# Mutating a minibinder against a TIGR04255 family protein

The target is a TIGR04255 family protein from Methanomicrobiales.

Target sequence: MQVPPHKYAHSPVDEVRVRFSFDAHAPVETIIPSPYPGWQEVREKIAEVLDSVSVNKTMHSCMLRYTDIFPLHEGDIPHDLISIAPRVPDSEFFLPSGRSSSEISVKGRNHGSMIIIRFNQENDRMFLVFEAVSDRKQEIWFDSVLEWFDYAREDIHSLFDLIVSHELIQRLS

Starting binder sequence: GKTLTIIVPGFGIVNDPDYTNDIPLTYDGDTVTLTKISKNKKDPDDDKSITTTVQLRRPIISATPEMDDDGDVKITVKVE

In silico complex, binder last:
Amino acid sequence: MQVPPHKYAHSPVDEVRVRFSFDAHAPVETIIPSPYPGWQEVREKIAEVLDSVSVNKTMHSCMLRYTDIFPLHEGDIPHDLISIAPRVPDSEFFLPSGRSSSEISVKGRNHGSMIIIRFNQENDRMFLVFEAVSDRKQEIWFDSVLEWFDYAREDIHSLFDLIVSHELIQRLS
Amino acid sequence: GKTLTIIVPGFGIVNDPDYTNDIPLTYDGDTVTLTKISKNKKDPDDDKSITTTVQLRRPIISATPEMDDDGDVKITVKVE
């Protein structure tokens, strides 16, 4: 499923990070910074890096991470915009609006991966991180690393659609 | 001290016979952490959890979690 390769007028994606972890070698990380170029371009970069770094190495895991940043406008209630955000009463005596967080840990539906979703609120910004990490038993997947990334991206986007409100998405148009 | 209610979302899992739910809570100083753990009885690999941390402006005297009818967790927090 192609899930937003969407060229929002104002993409929330601040960073896409990719990691390859190898036996007996240092991990290799690459960062695709904003502006978000779309999945096709990210995938091409992943393939390019993979071809250059995998020679004579045994990969034991890989990771795909999307970091999204959304502004909080006056009167916004984070929970109404991002469903995993906690709801805290709006009171100067009890309001912790500068700092709250939540984290979800779920298994990827398409392949043996763990997906961690982190929400953080800091003042007038919300951070939403989706991180998919492959199962260490991905040895039989080694020849299919790009396919794993395709499924990881599909899972991340499905979770994005579940968690991010329609209202917040409309602000991106 | 004052009392406030924090709502932690739980993905709507409540009264589902296929799941068990636990809501462990800890607090230290001005920070409370709640985890909702939902385990699928029919699929041991389909466990769900959400951990929420909220930093308040005052030290916490007490915090009591209760799962609501929507599957969210209401935390009643008393602060100094």

All structures and binding effects here are computational predictions, with no experimental measurements behind them.

## I6V+I50Q+R57V

In the starting binder, strand residues I6 and I50 touch target V88 and I104 respectively, and loop residue R57 touches target L95. In the model, this candidate seems to help binding, and it becomes the baseline.

V6 and Q50 keep the old contacts, and Q50 adds a hydrogen bond to target S102. V57 nestles against target F93, F94 and L95, forming a backbone hydrogen bond with F93. Valine plausibly suits this hydrophobic patch better than arginine, though no mutation is isolated.

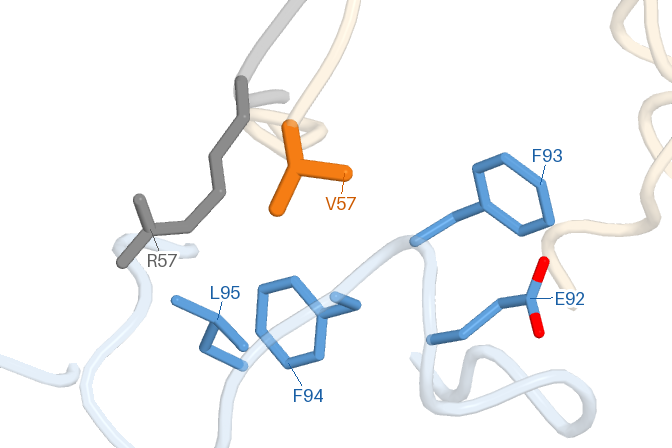
R57V beside target F93, F94 and L95, with the old side chain gray, the new one orange and target residues blue. Dashes in these pictures mark polar contacts in a single prediction; only those that persist from model to model count as bonds in the text.

## K2S+T52I+R58M

Binder K2 and R58 rest against target F93, while T52 touches target P86 and hydrogen-bonds to S102. The candidate is predicted to be strongly affinity-lowering.

The binder can no longer be placed reliably. Losing the T52 hydroxyl may contribute, as may changing the side chains around target F93.

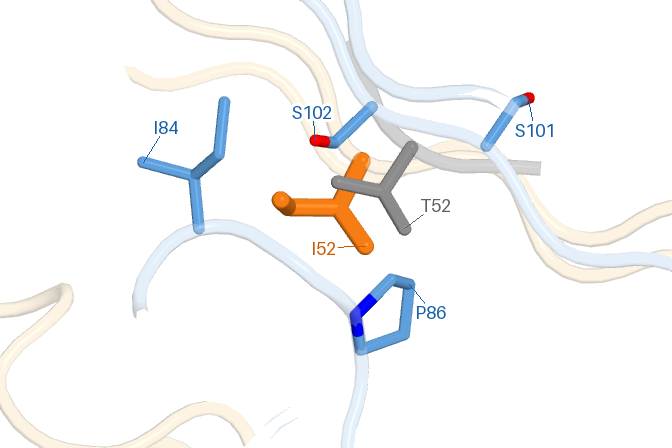
T52I near target P86 and S102.

## Q50R+V57Y

Binder Q50 contacts target S102 and I104, and V57 lies against target F93, F94 and L95. The computed effect of these mutations is to reduce binding greatly.

No dependable complex emerges. Tyrosine may be too bulky for the patch, or arginine may fit poorly beside target I104.

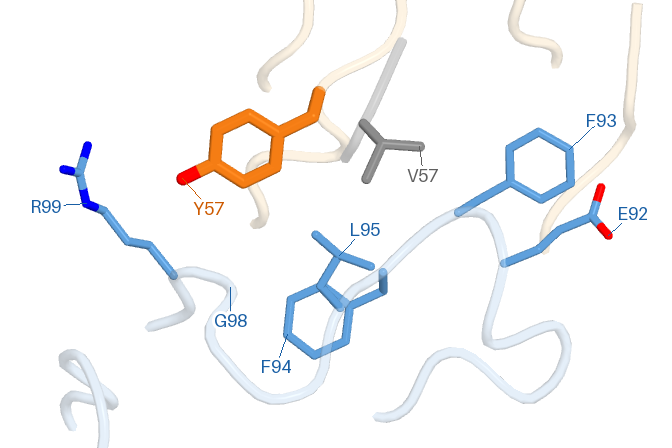
V57Y overlaid on the baseline pose, near target F93, F94 and L95.

## I7F+Q55E

Binder I7 and Q55 form backbone hydrogen bonds with target R87 and R99 respectively, and I7 also touches target P89. With these mutations, affinity is expected to stay about the same, and the baseline stands.

Both backbone bonds survive, which may explain the tolerance. F7 now leans on target H79 and R87, and E55 on target R99, while binder Q50 loses its hydrogen bond.

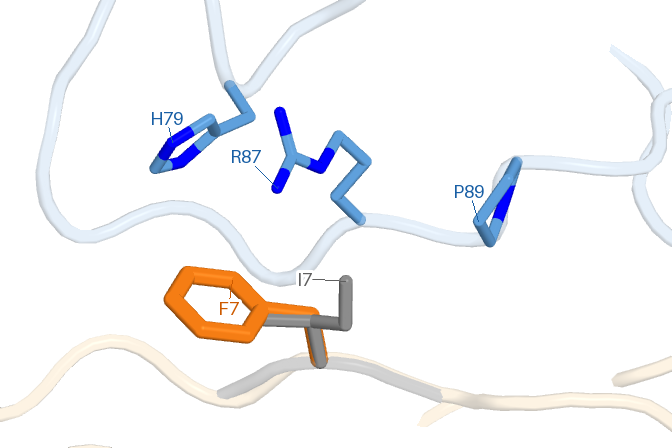
I7F near target H79, R87 and P89.

## T51P+L56Q

Binder T51 pairs its backbone with target E103, and loop residue L56 only grazes target V88 and F93. The pair is predicted to be highly detrimental to binding.

The binder's placement becomes uncertain. Proline lacks an amide hydrogen and probably disrupts strand pairing, although L56Q may also contribute.

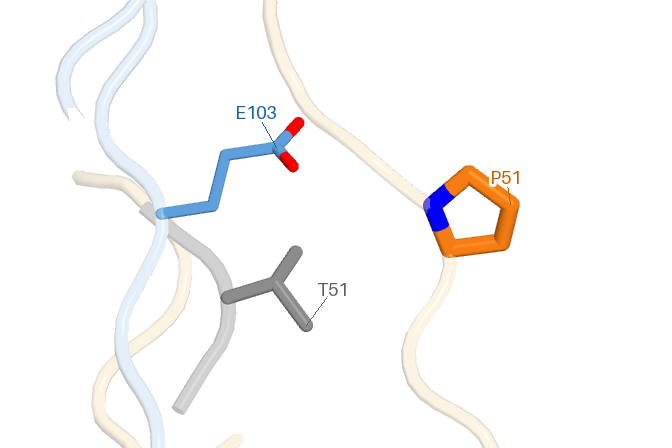
T51P overlaid on the baseline pose, beside target E103.

## V54H+V57E

Binder V54 touches target P86 and F94, and V57 covers the neighboring patch around target F93. In the model, these mutations seem to hurt binding severely.

No reliable binding arrangement is found. Polar or charged groups are probably poor replacements for valines against this hydrophobic surface.

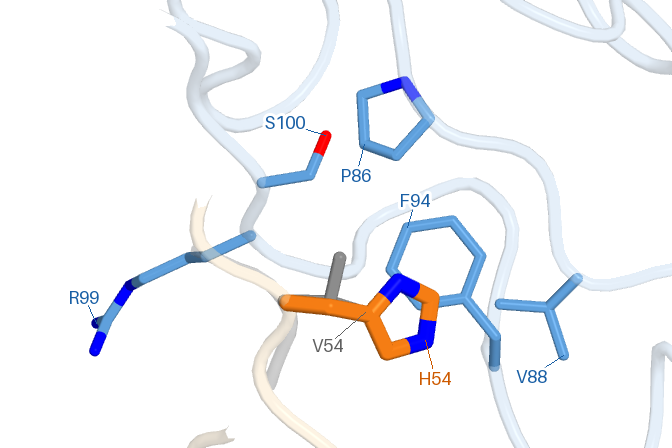
V54H overlaid on the baseline pose, near target P86, V88 and F94.

## G10R+K74V

Neither G10, in a binder loop, nor K74, in its last strand, touches the target consistently. The candidate is predicted to be affinity-enhancing and becomes the baseline.

The new residues make no lasting contact either. Elsewhere, binder K48 gains contact with target V106, and binder Q50 loses its hydrogen bond. These contacts do not clearly explain the gain, which may be indirect.

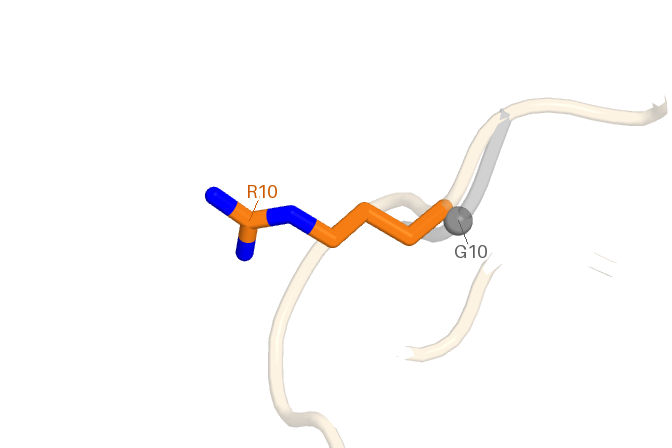
G10R, with no target residue close enough to show.

## T5F+Q55V

Binder T5 skims the target loop from R87 to D90, and Q55 pairs with the backbone of target R99. The mutations do essentially nothing to computed binding and are not kept.

F5 remains peripheral, while V55 keeps the backbone bond and rests against target R99. Binder L4 loses contact with target D90. Neither original side chain appears essential.

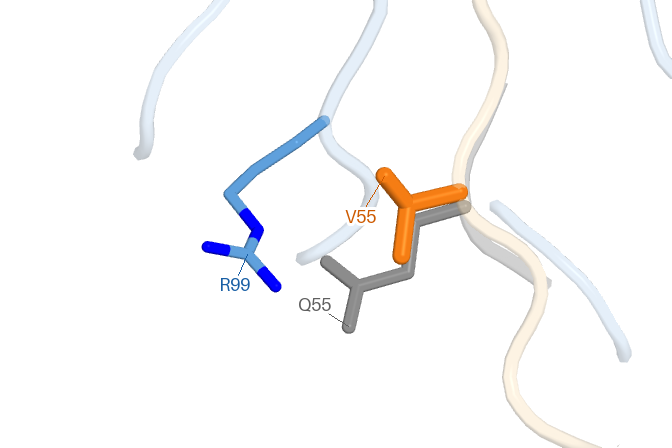
Q55V beside target R99.

## V6I+P9F

Binder V6 touches target V88, and loop residue P9 fits against target H79, I84 and A85. With these mutations, affinity is expected to fall sharply.

The model cannot settle on a complex. Phenylalanine may crowd the proline site or reshape the loop, and the larger I6 could add strain.

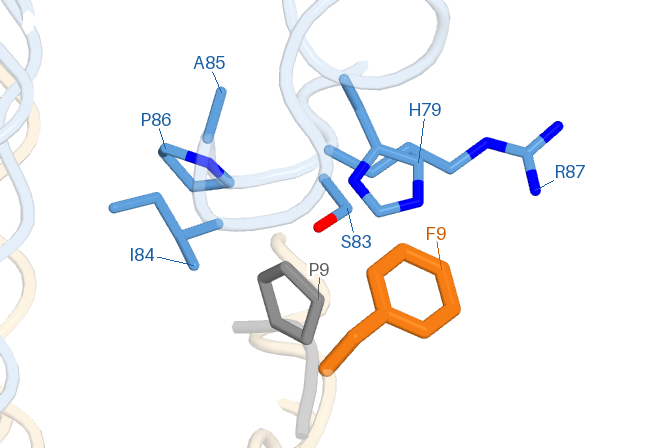
P9F near target H79, I84 and A85.

## I7L+P9S

Binder I7 lies against target R87 and P89, and P9 against target H79, I84 and A85. This candidate is predicted to be very detrimental to binding.

Again, the binder has no trustworthy placement. Both large and small replacements for P9 accompany heavy losses, suggesting that its rigid ring matters, though neither is tested alone.

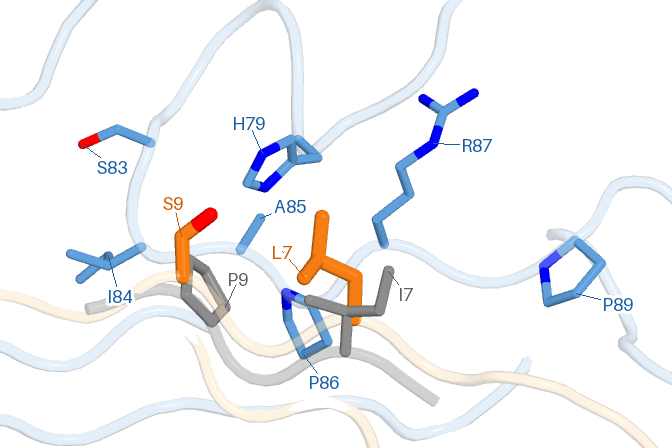
I7L+P9S near target H79, I84, A85, R87 and P89.

## T3S+V6I+Q55K

Binder T3 brushes target D90, V6 touches target V88, and Q55 pairs with target R99. In the model, the combination seems to hurt binding.

S3 has no steady contact, while I6 and K55 keep the old partners. Binder L4 shifts from target D90 to P89, V54 gains target V88, and K48 loses target V106. Lysine now lies against target R99, so charge repulsion is a possible cause.

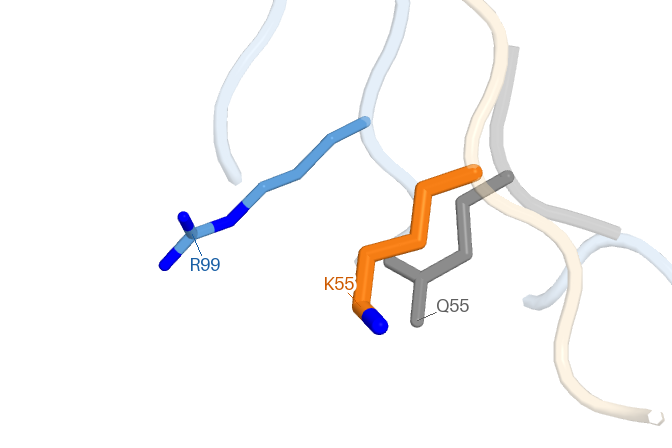
Q55K beside target R99.

## T52F+V54L

Binder T52 and V54 flank target P86, also contacting target S102 and F94 respectively. The candidate is predicted to be strongly affinity-lowering.

No well-defined complex remains. Both side chains grow and the threonine hydroxyl disappears, so crowding and a lost hydrogen bond are plausible causes.

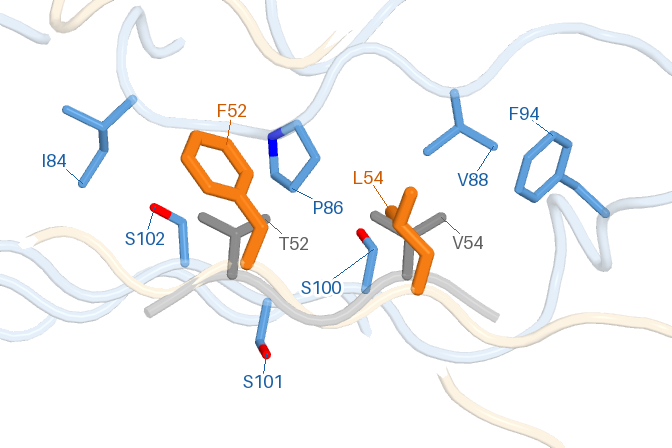
T52F+V54L near target P86, F94 and S102.

## I7L+L56V

Binder I7 touches target R87 and P89, whereas L56 scarcely reaches target F93. Relative to the baseline, the mutations greatly reduce computed binding.

L7 keeps its backbone bond and contact with target R87 but loses P89, and binder L4 loses target D90. V56 only grazes target F93 and L95. These modest changes do not explain so large a loss.

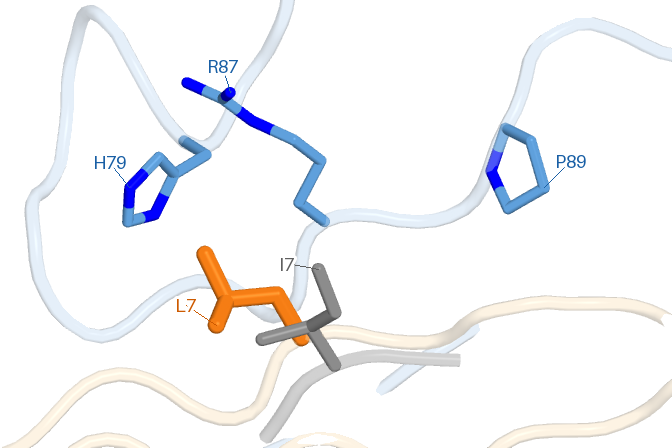
I7L near target H79, R87 and P89.

## L4N+T52R+Q55I

Binder L4 touches target D90 and F93, T52 contacts target P86 and S102, and Q55 pairs with target R99. With these mutations, affinity is expected to drop steeply.

The binding arrangement is unresolved. Arginine may not fit at position 52, consistent with the other enlargements there, and asparagine may weaken the hydrophobic contact with target F93.

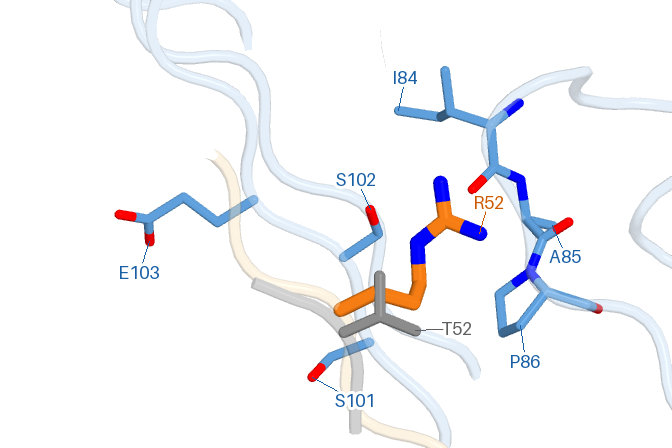
T52R overlaid on the baseline pose, near target P86 and S102.

## D30K+Q55E

Binder loop residue D30 has no regular target contact, and Q55 bonds to the backbone of target R99. The pair is predicted to be beneficial for binding and becomes the baseline.

K30 stays out of the interface, while E55 keeps the bond and lies against target R99. Charge attraction would fit the loss seen with K55. However, I7F+Q55E is neutral, so F7 may mask a benefit, or D30K may contribute here.

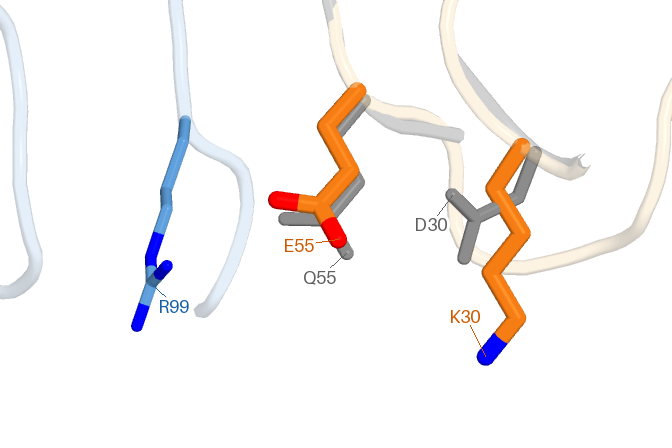
D30K+Q55E, shown with target R99.

## I7F+P65A

Binder I7 touches target R87 and P89, while strand residue P65 makes no persistent contact. In the model, this candidate seems to hurt binding, and it is not kept.

F7 holds target R87 but loses P89, and A65 remains outside the interface. Binder V6 loses target V88 as V54 gains it, L4 shifts from target D90 to P89, and T52 loses its hydrogen bond. The aromatic ring may nudge the interface, or P65A may alter the fold.

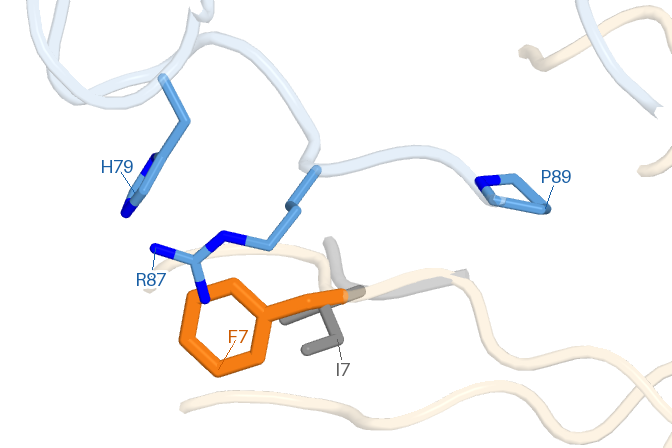
I7F with target H79, R87 and P89.

## I6V+G10R+D30K+I50Q+Q55E+R57V+K74V

The best design carries these mutations. Its interface is modelled with confidence, and it is predicted to bind far better than the starting binder.

Final sequence: GKTLTVIVPRFGIVNDPDYTNDIPLTYDGKTVTLTKISKNKKDPDDDKSQTTTVELVRPIISATPEMDDDGDVVITVKVE

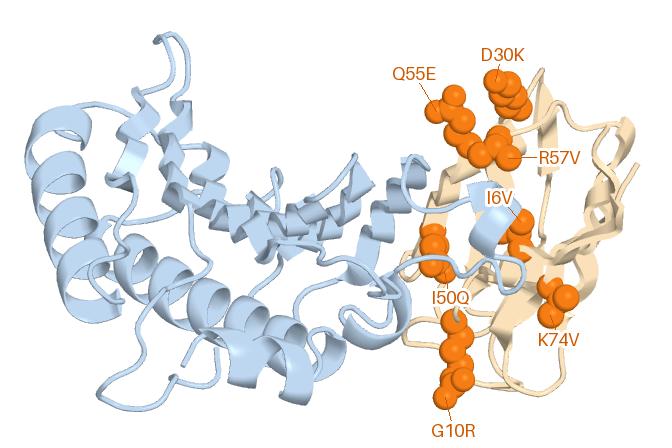
The final complex, with the target pale blue, the binder pale orange and the mutated side chains as orange spheres.

The predictions favor a binder that grips this target's backbone. Binder S49, T51, T53 and E55 pair with target S105, E103, S101 and R99 respectively, while binder I7 and V57 bond to target R87 and F93.

They also favor compact side chains: valines at binder positions 6, 54 and 57 against target V88, P86, F94 and F93, isoleucine at 7, proline at 9, and threonine at 52 to hydrogen-bond with target S102. Binder F11, never mutated, lies against a hydrophobic patch that includes target I104 and L162. Position 55 is more tolerant, with glutamate apparently preferable to lysine.

Because every candidate combines mutations, the cautions are inferences: avoid proline within the pairing strand, bulky or polar replacements at 54 and 57, larger residues at 52, leucine at 7, and the loss of P9.